# Fitting a minibinder to the immunity protein CdiI

The binder covers a patch of β-sheet and neighbouring loops on CdiI, an immunity protein from Burkholderiales. This surface offers an exposed strand edge and a mixture of nonpolar and charged side chains.

Target sequence: MKLTPEAAIEVCERAAKRGLLVSRIEGGIWRNPGFEARIDCIWDGAEPPLDAKAAHENNLIAIEFIRSEFPEHDTFIITMLPITGRA

Starting binder, 94 residues: NRLRELRERYYRNMNLVRRIAVRLARSRRSRREIERAVRRMDRALERVMRRGDDNSERVERELDNISRDLFRSLGIHNVDVSISGNSVIFRRIQ

Co-folded model of the target and the binder:
Amino acid sequence: MKLTPEAAIEVCERAAKRGLLVSRIEGGIWRNPGFEARIDCIWDGAEPPLDAKAAHENNLIAIEFIRSEFPEHDTFIITMLPITGRA
Amino acid sequence: NRLRELRERYYRNMNLVRRIAVRLARSRRSRREIERAVRRMDRALERVMRRGDDNSERVERELDNISRDLFRSLGIHNVDVSISGNSVIFRRIQ
């Protein structure tokens, strides 16, 4: 699912309370009707299992990545995993 | 050197292609079908890389062909894919 920077940040902010870890962000430029994915706009997060504090810290770093990539990269795909590593 | 940097870029492009194709296909293809298609893609990619062609436009056309073949083999017909520089471009069609 492709997200605007604001939506992507909101997802990351709420993730830790939901027991979720941001594991990867793939960003780029929206070019309707397509998406230009950029290899220089990829962020990999920590690997589960983690406790909630570590997951929150990881997710804050994810937010800083999104902020630092905007406005050059305006569209993001976020992959999340349970902090326990269980599907 | 320039050839090594180009190869690294091409592998990163194709890793993005693979990830997106798999994400799009996993609701309608079995794990075995996906793994087989990815292995075919990997073999085709290695053939292109072994040539050592330093013409990036020519290599990118080959990568476009490989990427489109991967999407087709996974039943993804409503998305076109192309590669240019640091970009992998996905465009809906139909």
């Amino acid at each position: 699912m492709k997200l605007t920077p604001e939506a992507a940040i909101e997802v990351c902010e709420r993730a830790a309370k939901r027991g979720l870890l941001v594991s990867r962000i793939e960003g780029g430029i929206w070019r309707n009707p397509g998406f230009e994915a950029r290899i220089d706009c990829i962020w990999d997060g920590a690997e589960p299992p983690l406790d909630a504090k570590a997951a929150h810290e990881n997710n804050l770093i994810a937010i800083e990545f999104i902020r630092s990539e905007f406005p050059e990269h305006d569209t993001f795909i976020i992959t999340m995993l349970p902090i326990t590593g269980r599907a | 050197n320039r050839l090594r940097e180009l190869r690294e870029r091409y592998y990163r492009n194709m890793n993005l292609v693979r990830r997106i194709a798999v994400r799009l296909a996993r609701s309608r293809r079995s794990r075995r079908e996906i793994e087989r298609a990815v292995r075919r893609m990997d073999r085709a990619l290695e053939r292109v890389m072994r040539r050592g062609d330093d013409n990036s436009e020519r290599v990118e056309r080959e990568l476009d062909n490989i990427s489109r073949d991967l999407f087709r083999s996974l039943g993804i017909h409503n998305v076109d894919v192309s590669i240019s520089g640091n970009s992998v471009i996905f465009r809906r069609i139909q």

The binder's second strand pairs with the target backbone from P33 to I39, while its first helix lies across the adjoining sheet. All structures and binding effects here come from computation, and only experiments could confirm them. Each mutant is made from the current lead and compared with it, beginning with the starting design.

## The paired strand and the helix beside it

Binder loop residue N86 rests against target I39, and their backbones share a hydrogen bond. What does N86W do?

Predicted affinity decreases sharply, and the mutant has no reliable modelled pose. Tryptophan can in principle make the same backbone bond, so its shape may fit the site poorly or alter the loop.

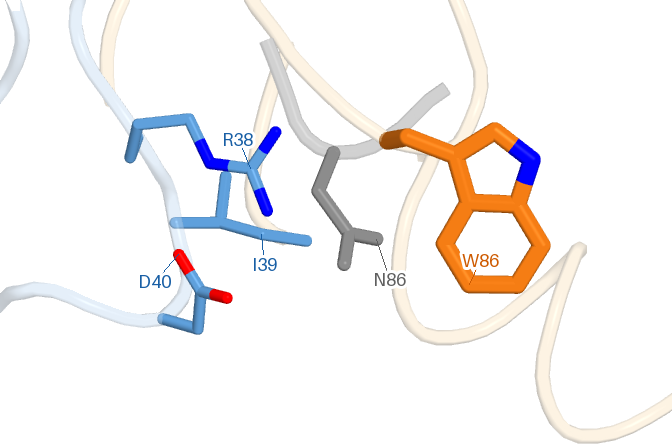
N86W laid onto the earlier design's pose near target R38, I39 and D40, with the old side chain gray, the new one orange and target residues blue. Only one of the repeated predictions is pictured each time, with dashes for its possible hydrogen bonds; the description keeps to bonds found in a majority of the models.

On the binder strand, S87 hydrogen-bonds to target E36 and R38, and R92 pairs its backbone with target P33. How do S87Q and R92E fare together?

They rank far worse, with no dependable placement on the target. Glutamine may be too long for serine's bonds, or the charge reversal may be costly, but the two effects cannot be separated.

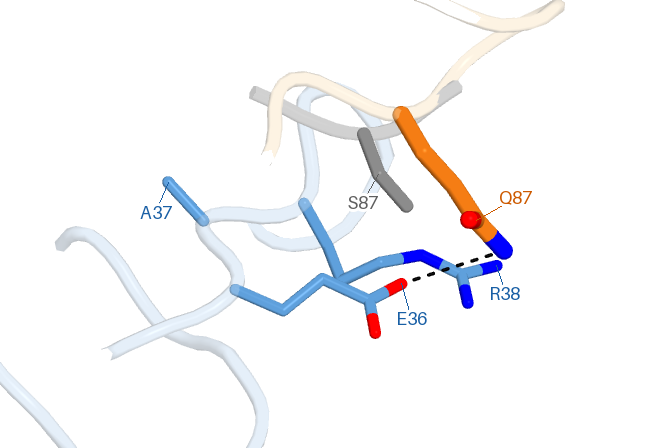
S87Q with target E36, A37 and R38.

Binder helix residue R12 lies against target I39 and hydrogen-bonds to its backbone. What if R12F is combined with R92W, opposite target P33?

The pair is predicted to destabilize the complex greatly, leaving its geometry uncertain. Phenylalanine has no side-chain hydrogen-bond donor, which may matter, although either edit could be responsible.

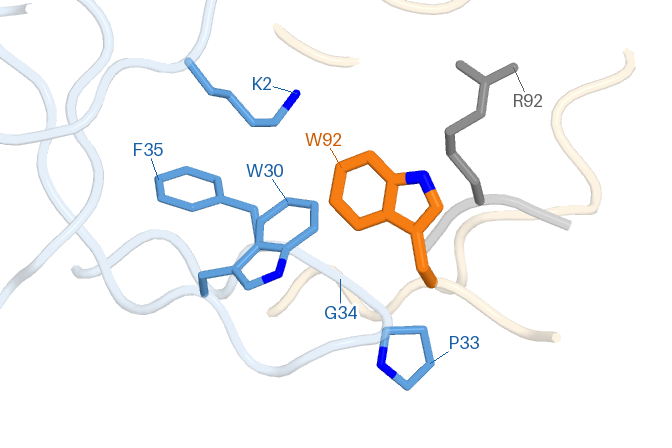
R92W with target K2, W30, P33, G34 and F35.

What happens with R92H alone, at that same backbone link to target P33?

This mutant underperforms badly in silico and cannot be placed with confidence. Arginine therefore seems to matter here, though a backbone bond that histidine could also form does not explain why.

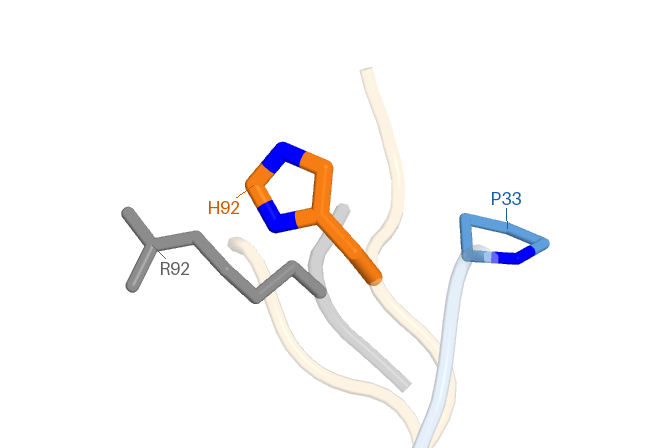
R92H beside target P33.

Further along the binder helix, R23 hydrogen-bonds to target T79. How does R23S compare?

It ranks worse, a milder setback than the preceding ones, and its pose is unresolved. Serine is probably too short to reach the target sheet as arginine does.

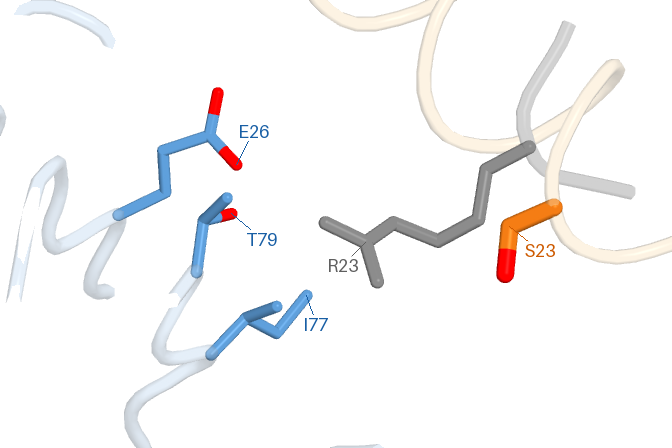
R23S with target E26, I77 and T79.

Binder V88 pairs with target A37 through the backbone. What follows from V88H?

Predicted affinity falls steeply, and no trustworthy complex emerges. Valine is nonpolar and β-branched, which suits a strand, so the more polar histidine may support the pairing less well.

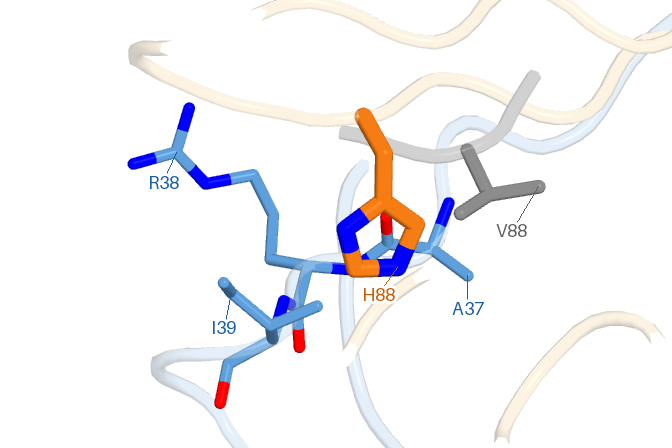
V88H laid onto the earlier pose, with target A37, R38 and I39.

Binder I20 only grazes target I77, while binder N86 sits against target I39. What is the effect of I20V with N86Y?

The double mutant ranks far worse and has no clear binding arrangement. Valine may withdraw useful nonpolar surface, or tyrosine may disturb the loop in this design, but neither edit is tested alone here.

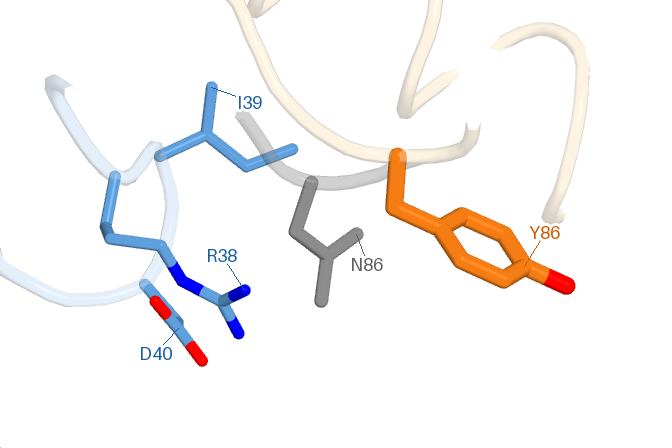
N86Y laid onto the earlier pose, with target R38, I39 and D40.

Back at the binder valine paired with target A37, how does V88Y fare?

It is predicted to destabilize the complex severely, and its contacts cannot be read reliably. Tyrosine is generally comfortable in strands, so this result and V88H together suggest that the position needs a compact side chain.

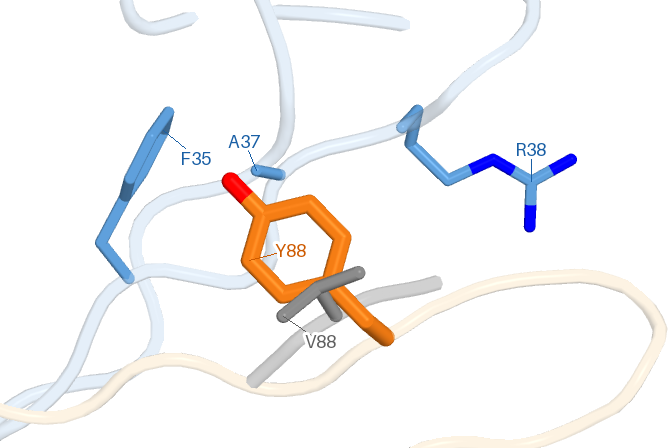
V88Y laid onto the earlier pose, with target F35, A37 and R38.

The next binder residue, I89, leans on target E36. What does I89Y do?

Predicted affinity increases greatly, and this mutant becomes the current lead. Y89 still contacts E36 and gains no new partner. Neighbouring strand residues point in opposite directions, so a ring may have room here that it lacks at 88, perhaps covering more of the glutamate's carbon chain.

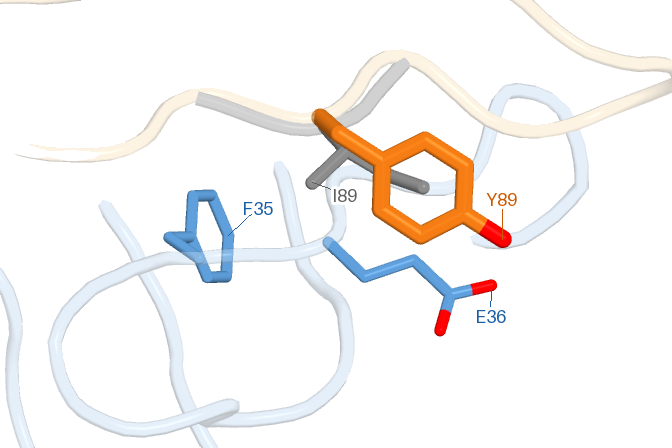
I89Y with target F35 and E36.

## The helix face and the contacts around target I39

Binder L16 nestles among target E26, A37, I39 and I42. With Y89 carried forward, how does L16Y compare?

It ranks far below the current lead, with no convincing pose. Leucine probably fits this largely nonpolar hollow closely, leaving little space for a longer ring with a polar tip.

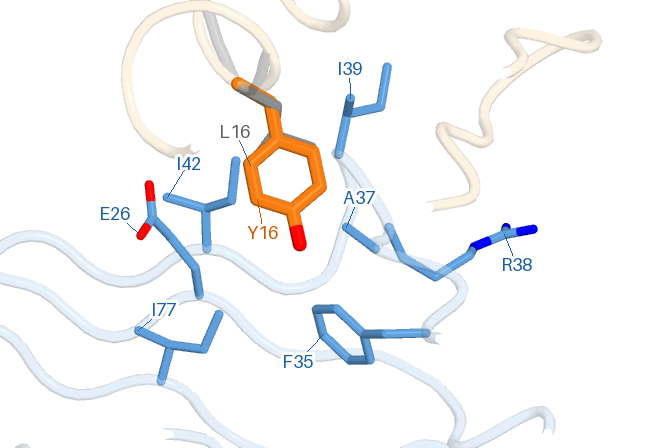
L16Y laid onto the earlier pose, with target residues including E26, A37, I39 and I42.

Binder N86 still touches target I39 and bonds to its backbone. What about N86R?

Predicted affinity decreases sharply. Arginine keeps both interactions, so the contacts do not explain the loss. Its positive charge near target R38 is one possible cause.

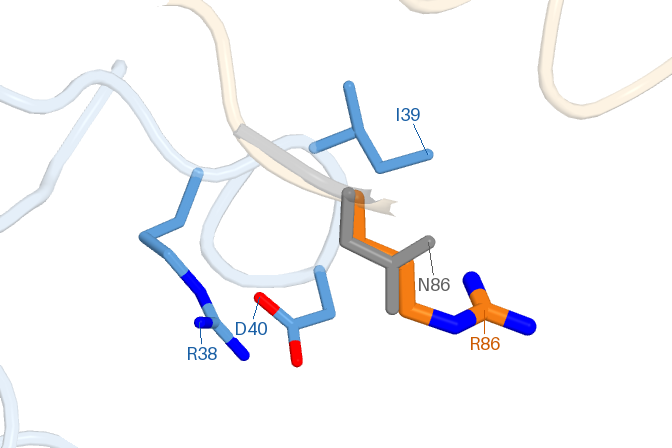
N86R with target R38, I39 and D40.

Binder N15 makes only glancing contact with target R24, and binder Y89 lies against target E36. What do N15D and Y89F do together?

The mutant outperforms the current lead in silico, and both edits are kept. D15 forms a salt bridge with target R24 and F89 stays against E36, while binder R19 loses its packing and salt bridge with target E26. The new negative charge may offset repulsion between binder R19 and target R24, but neither edit can be credited alone.

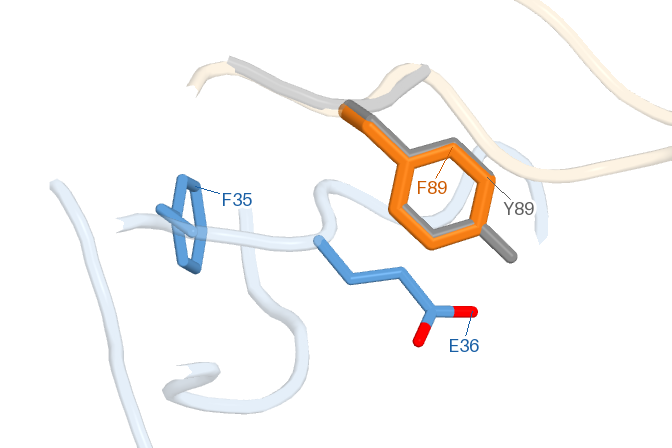
Y89F with target F35 and E36.

Binder I20 now brushes target A37 and I77. What is the effect of I20M?

It is predicted to stabilize the complex substantially and is carried forward. M20 itself makes only light contact with target K2, F35 and I77. Elsewhere, binder R9 gains contact with target I39, and binder R23 trades its hydrogen bond to target T79 for a salt bridge with target E26. Flexible methionine may let the whole helix settle more favorably.

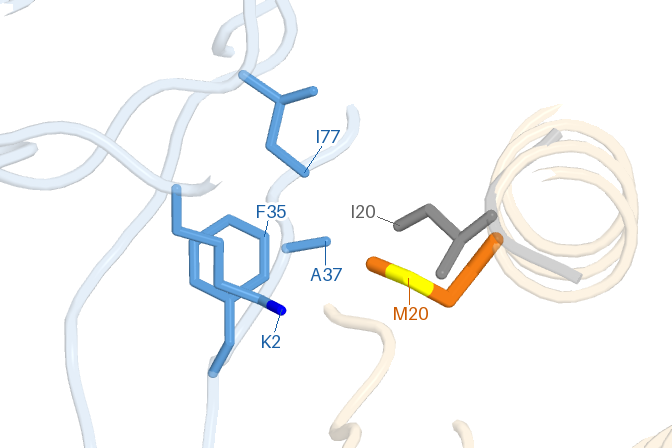
I20M with target K2, F35, A37 and I77.

Besides its salt bridge with target E26, binder R23 lies along target I77. How does R23L fare?

It ranks far worse. Leucine scarcely reaches I77 and cannot form the salt bridge, and although binder R19 regains its own bridge to target E26, this does not compensate. Together with R23S, the result suggests a need for both length and positive charge.

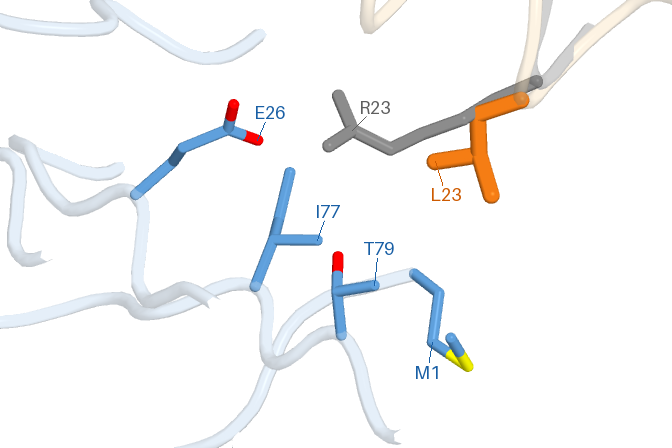
R23L with target M1, E26, I77 and T79.

## The loop leading into the strand

In the current lead, N86 retains its packing and backbone bond with target I39. What does N86G do?

The mutant underperforms by a wide margin in silico, and its placement is uncertain. Glycine removes the side chain and adds flexibility, which may loosen the entry to the strand.

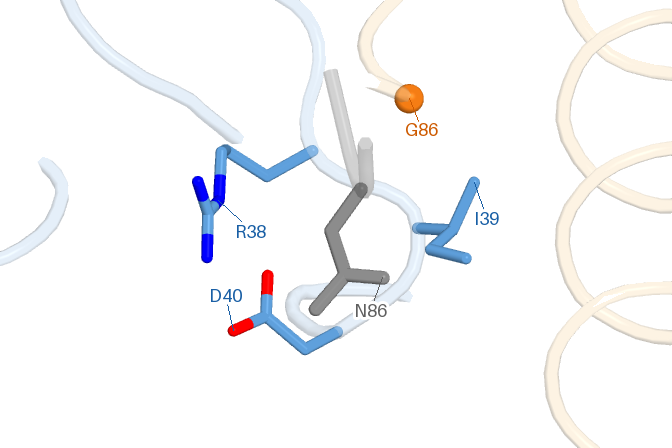
N86G laid onto the earlier pose, with target R38, I39 and D40.

How does N86Y fare on its own, at this same contact with target I39?

Predicted affinity is essentially unchanged, and the current lead keeps N86. Tyrosine preserves both interactions with I39 and also touches target D40, so size alone cannot explain the other losses here. The earlier result with I20V may reflect that partner edit or the different surrounding sequence.

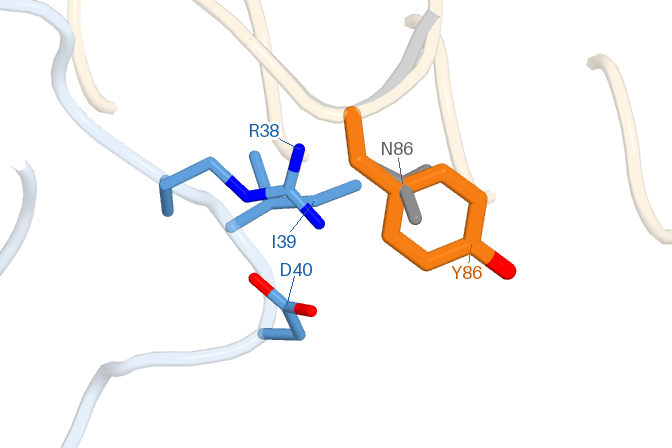
N86Y with target R38, I39 and D40.

## The whole interface

The best design carries N15D, I20M and I89F, the last reached by way of tyrosine. It ranks far better than the start, and its interface is predicted with confidence.

Final sequence: NRLRELRERYYRNMDLVRRMAVRLARSRRSRREIERAVRRMDRALERVMRRGDDNSERVERELDNISRDLFRSLGIHNVDVSISGNSVFFRRIQ

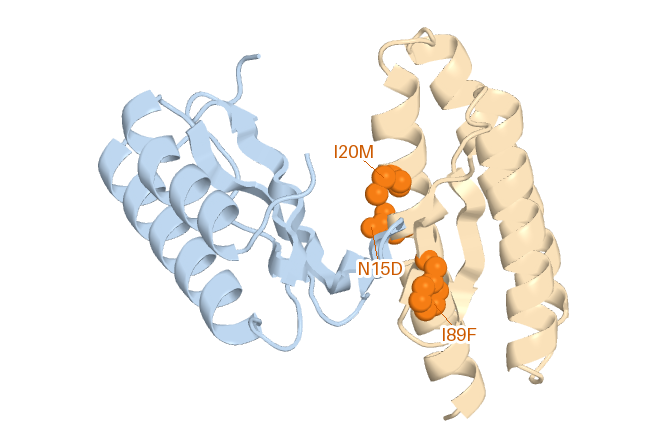
The final complex, with the target pale blue, the binder pale orange and side chains that differ from the start as orange spheres.

The predictions favor a binder whose backbone at 86, 88, 90 and 92 pairs with target I39, A37, F35 and P33. Along this stretch they prefer compact valine at 88, an aromatic ring at 89 against target E36, and arginine at 92. Binder position 86 suits asparagine and, in the final design, tolerates tyrosine.

On the helix, they favor leucine at 16 in the nonpolar hollow, methionine at 20, and arginine at 23 reaching target E26. The best design also uses aspartate at 15 opposite target R24, along with hydrogen bonds from binder R12 and S87, though none of these three was tested alone.

The substitutions to avoid, by these predictions, are histidine or tyrosine at 88, tyrosine at 16, histidine at 92, shorter uncharged residues at 23, and glycine, arginine or tryptophan at 86.